Engineer: A lysine on a target helix stands out at this site, facing acidic residues on an antibody Fv. The target is a DUF4440 domain-containing protein from Polynucleobacter: MAANQNDIEVEAELLERQSVQYIQEQNWDALEAMLDPACQFIAKSGSYDRTSAMKLMKEMNLGPVEFKDFKVTQAGDNLIVSFCIAAIEYRDGTQLSPQFSPRLSVWKTQNGQRKCIAYADLIAS

The starting Fv is: VH: QVQLQQSGAELVRPGTSVKMSCKAAGYDFKLFRIGWIKQRPGHGLEWIGDIFPPMKRKNYNEKFKVKATLTADTSSVTAYMQLSSLTSEDSAIYYCTRLRRSAAEYWGQGTLVTVSA VL: DIVMTQSPSSLAMSVGQKVTLSCKSSQSVFNIFDDIDRLAWYQQKPGQSPKMLVYFADDRQSGVPDRFIGSGSGTDFTLTISSVQAEDLADYFCQQSEDLPLTFGAGTKLELK

The two are predicted to dock like this:
Amino acid sequence: MAANQNDIEVEAELLERQSVQYIQEQNWDALEAMLDPACQFIAKSGSYDRTSAMKLMKEMNLGPVEFKDFKVTQAGDNLIVSFCIAAIEYRDGTQLSPQFSPRLSVWKTQNGQRKCIAYADLIAS
Amino acid sequence: QVQLQQSGAELVRPGTSVKMSCKAAGYDFKLFRIGWIKQRPGHGLEWIGDIFPPMKRKNYNEKFKVKATLTADTSSVTAYMQLSSLTSEDSAIYYCTRLRRSAAEYWGQGTLVTVSA
Amino acid sequence: DIVMTQSPSSLAMSVGQKVTLSCKSSQSVFNIFDDIDRLAWYQQKPGQSPKMLVYFADDRQSGVPDRFIGSGSGTDFTLTISSVQAEDLADYFCQQSEDLPLTFGAGTKLELK
């Protein structure tokens, strides 16, 4: 059955919220299982493979997160997800409360499961 | 000025538990992780784990994950470590530290634990 | 686990001499996210807690005398004491903070001749 636009937006939102929840809970096995082995991440600091992205997430001290403006398109077996996120992060004696900034992710279907294959953190400098 | 005041020495029996404290002062307790380090003669320094007090997020050395339990109370500005099922191998000095990107920037005076049969 | 190897294990020196202590890690402690070598040096005098001397390989902690100089990168690090003082007699430890579990070297004992 083809999913309607509302169904894929709900699914995409659940995927993104679940991944953040795993980071906050330090559930690294569950988080890594959401990532395809060939996954690529890009952020202001550079590009990362799955292993280095996991290391970065383990080093962050992530607090509360807010999401908005989900837009989802489906391209074959892939979901292309754009959204905005605002996250509080604690670093070296400071509490960072960044403004909403955009994200782009791509999720493919693998063995009946969605796996993230690309993630871009588009925080302006 | 940063201060970490640890609880006093403990003389305890094998098979029991001990809970020690680390009271922080001179900085904002909510902004830094507190680490715990074991020192025995001939065994050097071993990192046990750390805790981020406001979110109570913890990292454990796998060697100590069953042995040690880390907690913190932001209202009393105090971190705690409980050691369970004590053996003679647990006799050591235990330090709390305030971490800076996981380096131990400031150290408490240490809590001596002696496990005596 | 990253193994930290310090040498020598002990060293006897006269006041005023230059001392170089070595610390080698079994893998790089260079952090690619912030371009920092995650290596610290500690001093421990008898009966006292350790004290941080150097962080990030070459940054001296506030209040630490200029004679303590950290250097190195990747896997090879040194702590140099340019002119040893009597109060510098202590154990010296290196520690990596790049990867869990955090690990320390076995230490170098510095003694006065």
């Amino acid at each position: 059955m083809a999913a309607n636009q509302n169904d894929i937006e709900v699914e995409a939102e659940l995927l993104e919220r679940q991944s953040v929840q795993y980071i906050q809970e330090q559930n690294w096995d569950a988080l890594e299982a959401m990532l395809d082995p060939a996954c690529q991440f890009i952020a202001k600091s550079g590009s990362y493979d799955r292993t280095s992205a996991m290391k970065l997430m383990k080093e962050m001290n992530l607090g509360p997160v807010e999401f908005k403006d989900f837009k989802v398109t489906q391209a074959g077996d892939n979901l292309i997800v754009s959204f905005c996120i605002a996250a509080i992060e604690y670093r070296d004696g400071t509490q960072l409360s960044p403004q909403f900034s955009p994200r782009l992710s791509v999720w493919k279907t693998q063995n009946g499961q969605r796996k993230c294959i690309a993630y871009a953190d588009l925080i302006a400098s | 000025q940063v201060q970490l005041q640890q609880s006093g020495a403990e003389l305890v029996r094998p098979g029991t538990s001990v809970k020690m404290s680390c009271k922080a002062a001179g900085y904002d307790f909510k902004l830094f992780r507190i680490g715990w380090i074991k020192q025995r003669p001939g065994h050097g320094l071993e990192w046990i784990g750390d805790i981020f007090p406001p979110m109570k997020r913890k990292n454990y050395n796998e060697k100590f994950k069953v042995k040690a339990t880390l907690t913190a109370d932001t209202s009393s500005v105090t971190a705690y470590m409980q050691l369970s099922s004590l053996t003679s191998e647990d006799s050591a000095i235990y330090y709390c530290t305030r971490l800076r990107r996981s380096a131990a920037e400031y150290w408490g005076q240490g809590t001596l634990v002696t496990v005596s049969a | 686990d990253i193994v930290m190897t310090q040498s020598p294990s002990s060293l006897a020196m006269s006041v005023g001499q230059k001392v170089t202590l070595s610390c080698k890690s079994s893998q790089s402690v260079f952090n690619i996210f912030d371009d920092i070598d995650r290596l610290a040096w500690y001093q421990q005098k008898p009966g006292q807690s350790p004290k941080m001397l150097v962080y990030f390989a070459d940054d001296r902690q506030s209040g630490v005398p200029d004679r303590f100089i950290g250097s190195g990168s990747g896997t090879d690090f040194t702590l140099t004491i340019s002119s040893v003082q009597a109060e510098d007699l202590a154990d010296y430890f290196c520690q990596q903070s790049e990867d869990l579990p955090l690990t320390f070297g076995a230490g170098t004992k510095l003694e006065l001749k």

Analyst: All structures and outcomes here are model predictions, not measurements. Numbering is sequential along each chain. Antibody residues carry HC (heavy chain) or LC (light chain); all others are the target's, including that lysine, Lys55.

Engineer: Tell me whether HC Lys58 to Ile, LC Ile32 to Val and LC Glu98 to Asp leave binding better or worse.

Analyst: Neither; predicted binding is about equal, so the start remains the current lead. HC Ile58 keeps the backbone hydrogen bond to Gln26, while LC Val32 loses Tyr48. LC Asp98 still pairs with Lys55, but LC Asp99 no longer does.

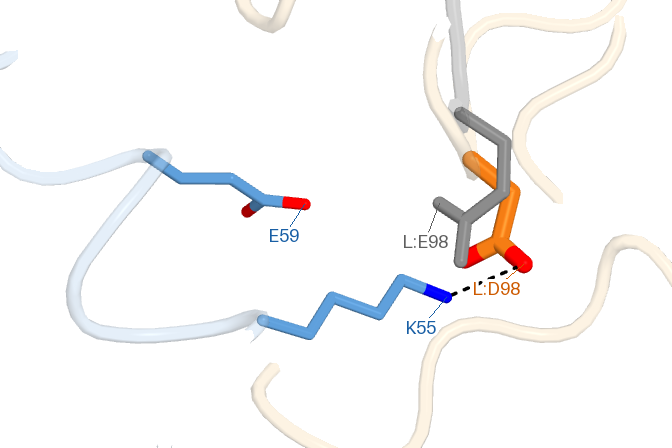
LC Glu98 to Asp near Lys55 and Glu59, with the old side chain gray, the new orange and target residues blue. These views use one predicted model apiece and draw its polar contacts as dashes; the text goes by what most predictions agree on, which may be fewer bonds.

Engineer: Is LC Phe33 to Arg likely to strengthen binding?

Analyst: Yes, greatly in the prediction, and it becomes the current lead. In CDR-L1, the phenylalanine lay against Tyr48, Lys55 and Leu56. Arginine keeps Leu56, reaches Ser45 and Arg91, and forms a salt bridge with Glu89, while LC Asp34 pairs with Arg91. These charge pairs probably outweigh having two arginines close together.

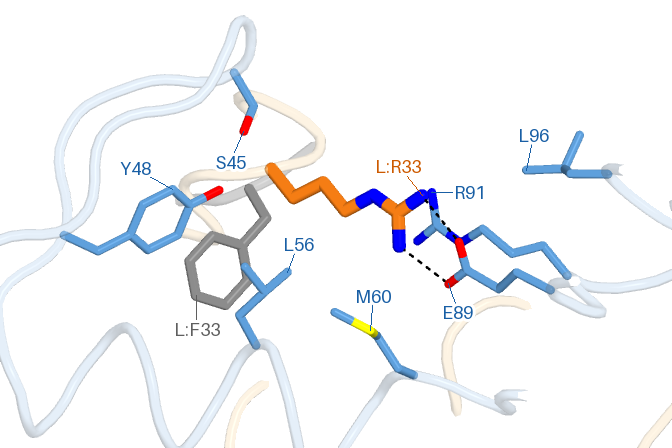
LC Phe33 to Arg among Ser45, Tyr48, Leu56, Glu89 and Arg91.

Engineer: Do LC Ile32 to Tyr, LC Arg33 to Asn and LC Asp99 to Asn improve affinity?

Analyst: No, predicted affinity is far poorer, with no reliable pose. The edits remove the charges that paired with Glu89 and Lys55 and put a ring beside Tyr48. Their effects cannot be separated.

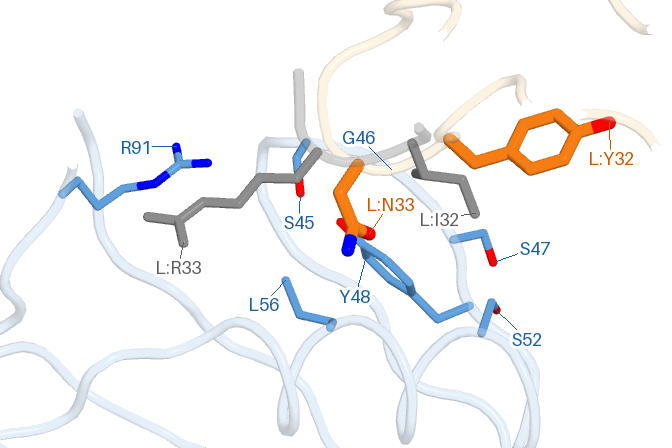
LC Arg33 to Asn and LC Ile32 to Tyr, overlaid on the lead's pose near Tyr48, Leu56 and Arg91.

Engineer: What would you expect from HC Arg101 to Tyr, LC Asp34 to Ser and LC Asp99 to Pro?

Analyst: Much weaker predicted binding, and the model cannot place the antibody confidently. The original residues formed salt bridges with Asp92, Arg91 and Lys55, respectively. Every replacement is uncharged, so their combined loss is a plausible cause.

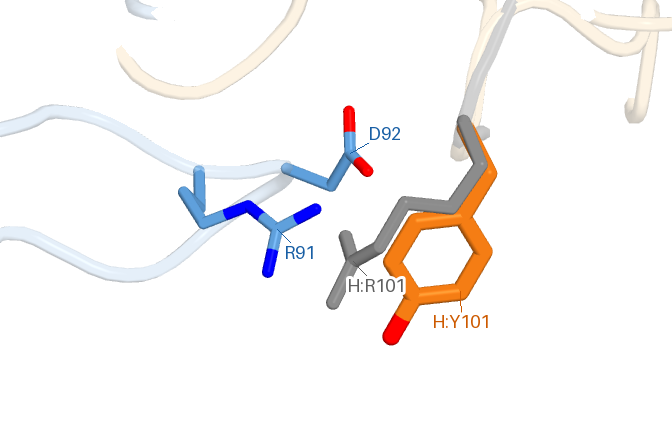
HC Arg101 to Tyr, overlaid on the lead's pose near Arg91 and Asp92.

Engineer: Is binding better or worse with HC Leu31 to Glu, HC Phe32 to Met and LC Asp99 to Arg?

Analyst: Far worse in the prediction, with an uncertain pose. The two CDR-H1 residues covered the Asp92–Gly93 loop. Glutamate near Asp92 and arginine near Lys55 could both be repelled, but no edit is isolated.

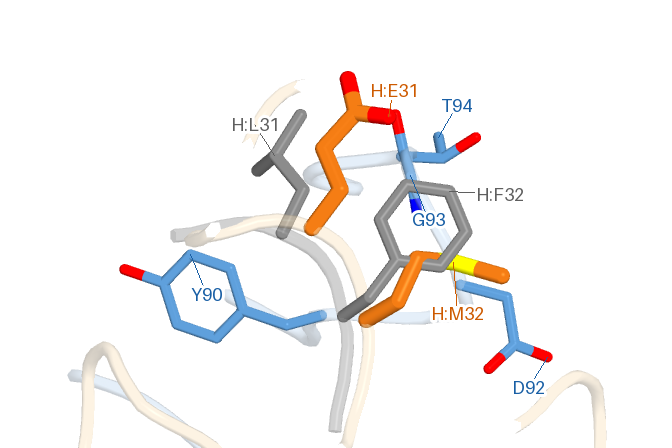
HC Leu31 to Glu and HC Phe32 to Met, overlaid on the lead's pose near Tyr90, Asp92 and Gly93.

Engineer: Is LC Asn31 to Lys likely to strengthen binding?

Analyst: No, it probably weakens it greatly, and no dependable pose emerges. Asparagine hydrogen-bonded to Glu59. Lysine might seem a good partner for that acid, but it may be too long here or too close to Lys55.

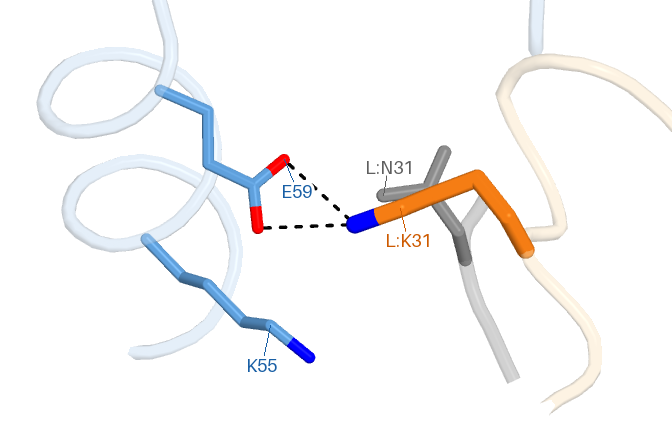
LC Asn31 to Lys near Lys55 and Glu59.

Engineer: Does LC Ile32 to Trp give better affinity than the current lead?

Analyst: No, computed affinity is poorer. Isoleucine rested against Gly46 and Tyr48, whereas tryptophan only grazes Ser45. The large ring apparently fits this strand surface badly.

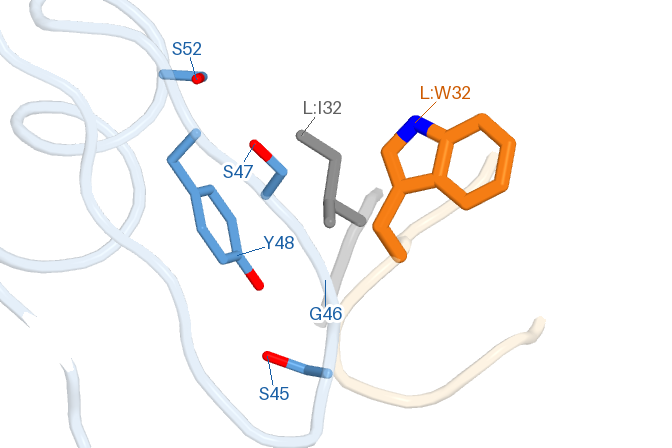
LC Ile32 to Trp near Ser45, Gly46 and Tyr48.

Engineer: What should HC Lys58 to Arg do to binding, if anything?

Analyst: Probably nothing. This CDR-H2 position bonds to Gln26 through its backbone, which lysine, isoleucine and arginine all supply. HC Arg57 loses its hydrogen bond to the Gln24 backbone at no evident cost.

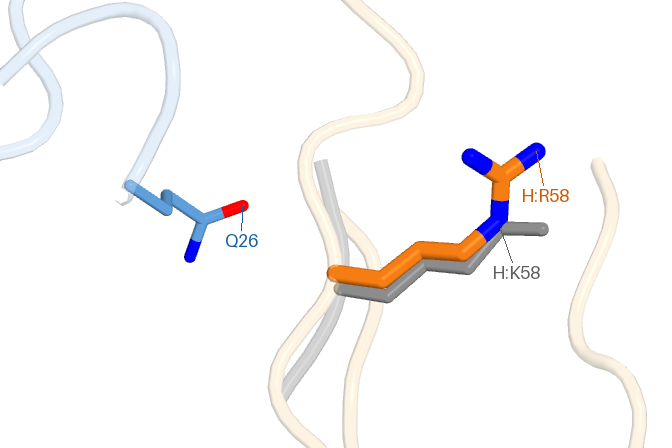
HC Lys58 to Arg beside Gln26.

Engineer: Tell me whether HC Leu31 to Lys leaves binding better or worse.

Analyst: Neither; modelled binding looks about equal. Lysine lies against Gly93 as leucine did and keeps the backbone-to-backbone hydrogen bond, which may matter more than the side chain.

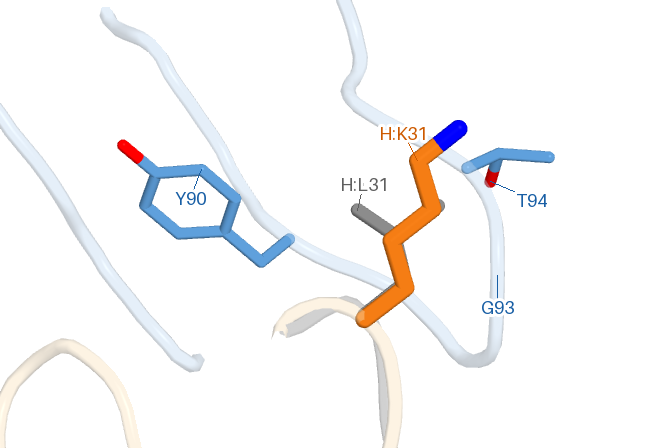
HC Leu31 to Lys near Tyr90, Gly93 and Thr94.

Engineer: Is HC Phe32 to Trp likely to strengthen binding?

Analyst: Yes, likely, and this design becomes the current lead. Both rings contact Asp92 and Gly93, so no new partner explains the gain. Glycine leaves the backbone exposed, and the broader ring may cover it better.

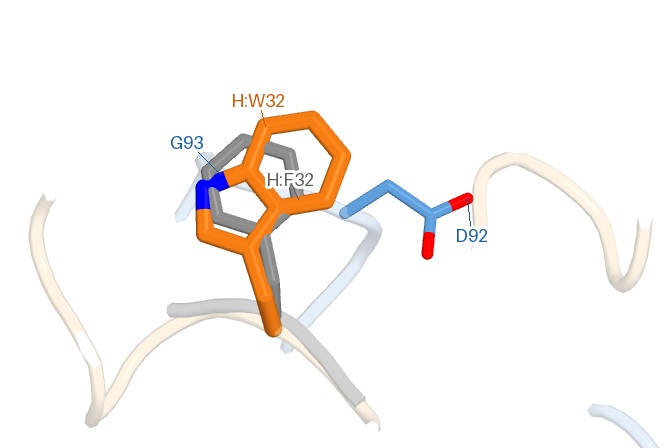
HC Phe32 to Trp beside Asp92 and Gly93.

Engineer: Does HC Met55 to Leu improve affinity?

Analyst: No, predicted affinity is about equal. Leucine keeps methionine's contact with Tyr90 but loses Gly63, and HC Arg33 gains a salt bridge with Asp92. Either hydrophobic side chain seems adequate.

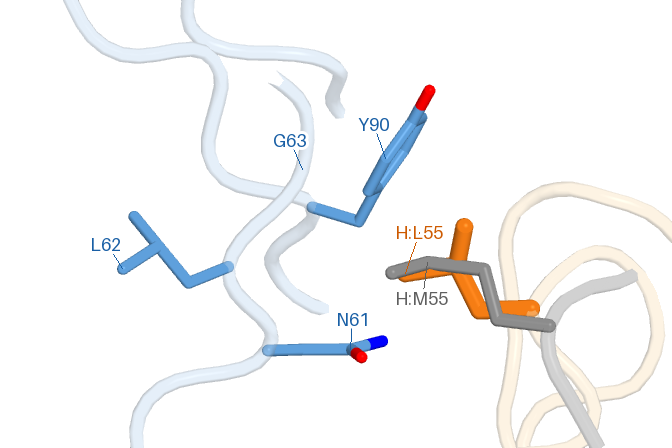
HC Met55 to Leu near Gly63 and Tyr90.

Engineer: What do you expect from HC Arg57 to Asn, HC Ser102 to Phe and LC Asp35 to Lys?

Analyst: Probably no change in binding. HC Asn57 still touches Gln26 but loses the hydrogen bond to Asn61. The other positions had no stable contact; now HC Phe102 meets Glu59 and LC Lys35 bonds to the Ser45 backbone. Gains and losses may cancel, and the current lead stays.

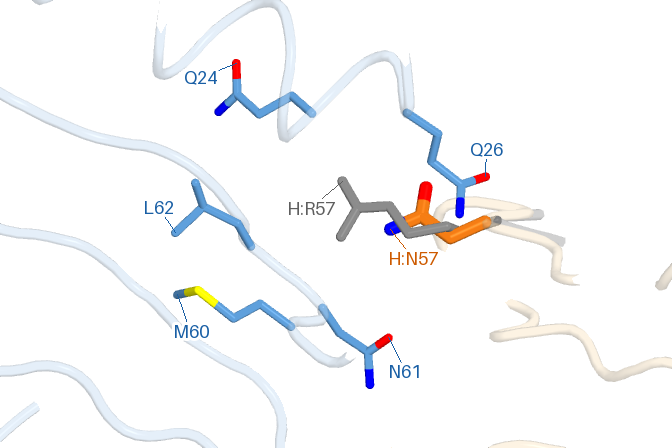
HC Arg57 to Asn near Gln26, Met60 and Asn61.

Engineer: Is binding better or worse with LC Arg33 to Ile?

Analyst: Far worse, by prediction. Isoleucine keeps only Leu56, giving up Ser45, Arg91 and the Glu89 salt bridge, and LC Asp34 loses Arg91 too. Since phenylalanine also trails arginine, hydrophobic contact alone appears insufficient here.

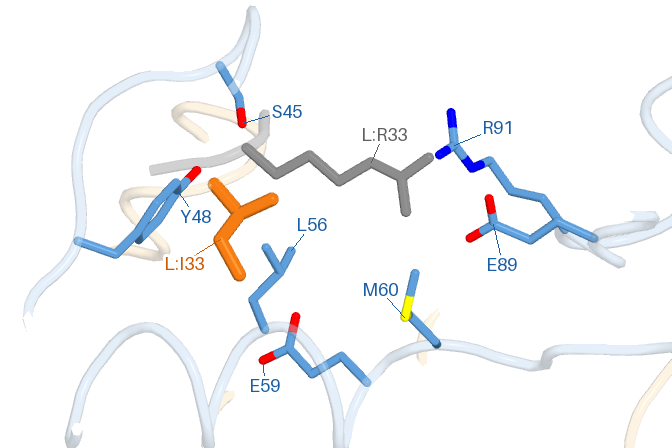
LC Arg33 to Ile near Leu56, Glu89 and Arg91.

Engineer: Is LC Ile32 to His likely to strengthen binding?

Analyst: No, it is predicted to weaken it sharply. Histidine leaves Tyr48 and merely brushes Ser45. The salt bridges from LC Asp34 to Arg91 and LC Arg38 to Glu59 also disappear, suggesting that a poor fit here unsettles the rest of CDR-L1.

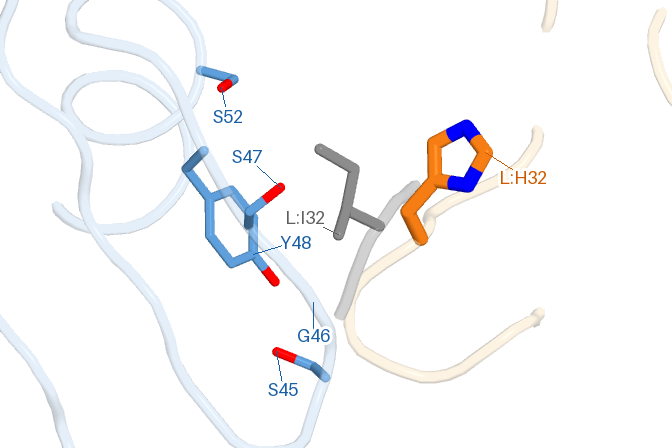
LC Ile32 to His near Ser45 and Tyr48.

Engineer: Do HC Pro54 to Lys, HC Lys56 to Gly and LC Glu98 to Asp improve affinity?

Analyst: Yes, predicted affinity is better, and all three enter the current lead. HC Lys54 reaches Tyr90 where proline had no lasting contact, while HC position 56 has none before or after. LC Asp98 forms a salt bridge with Lys55, which the glutamate hardly touched in the previous lead. No single edit can take the credit, and LC Asp98 also featured in an earlier neutral design.

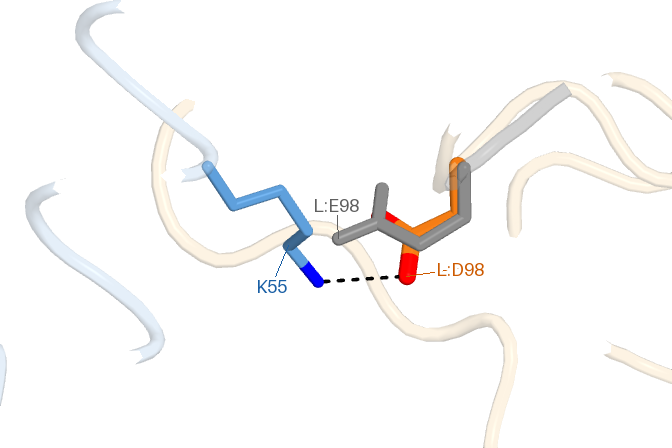
LC Glu98 to Asp beside Lys55.

Engineer: What would HC Arg57 to Leu do to binding?

Analyst: Probably nothing, so the current lead stays. Leucine loses arginine's hydrogen bonds to the Ile23 and Met60 backbones but still lies against Gln26 and Asn61. Those bonds seem dispensable, perhaps because HC Arg33 gains one to Asn61.

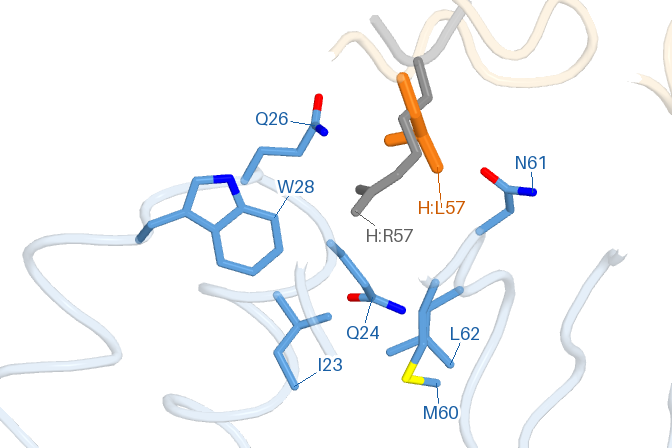
HC Arg57 to Leu near Ile23, Gln26, Met60 and Asn61.

Engineer: Which design is best overall?

Analyst: The one carrying LC Phe33 to Arg, HC Phe32 to Trp, HC Pro54 to Lys, HC Lys56 to Gly and LC Glu98 to Asp. It is predicted to bind far better than the start, with a confidently modelled interface. Its sequence is: VH: QVQLQQSGAELVRPGTSVKMSCKAAGYDFKLWRIGWIKQRPGHGLEWIGDIFPKMGRKNYNEKFKVKATLTADTSSVTAYMQLSSLTSEDSAIYYCTRLRRSAAEYWGQGTLVTVSA VL: DIVMTQSPSSLAMSVGQKVTLSCKSSQSVFNIRDDIDRLAWYQQKPGQSPKMLVYFADDRQSGVPDRFIGSGSGTDFTLTISSVQAEDLADYFCQQSDDLPLTFGAGTKLELK

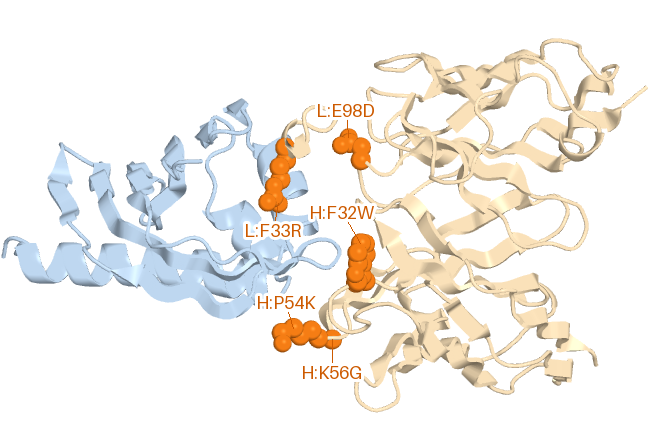
The final complex, with the target pale blue, the antibody pale orange and side chains that differ from the start as orange spheres.

Engineer: What does this target want from a binder?

Analyst: The predictions favor complementary charges on CDR-L1, above all LC Arg33 reaching past Leu56 to Glu89, alongside LC Asp34 facing Arg91 and LC Arg38 facing Glu59. They favor a compact aliphatic residue at LC 32 against Tyr48, and a broad aromatic at HC 32 over Asp92 and Gly93. The best design also keeps HC Arg101 opposite Asp92 and acids at LC 98 and 99 near Lys55, though these are never varied alone.

HC 31 and 58 bond through their backbones and tolerate some variety, as does HC 57, while HC 55 accepts methionine or leucine against Tyr90. The predictions disfavor rings at LC 32, hydrophobic residues at LC 33, lysine at LC 31, and removing several salt bridges at once.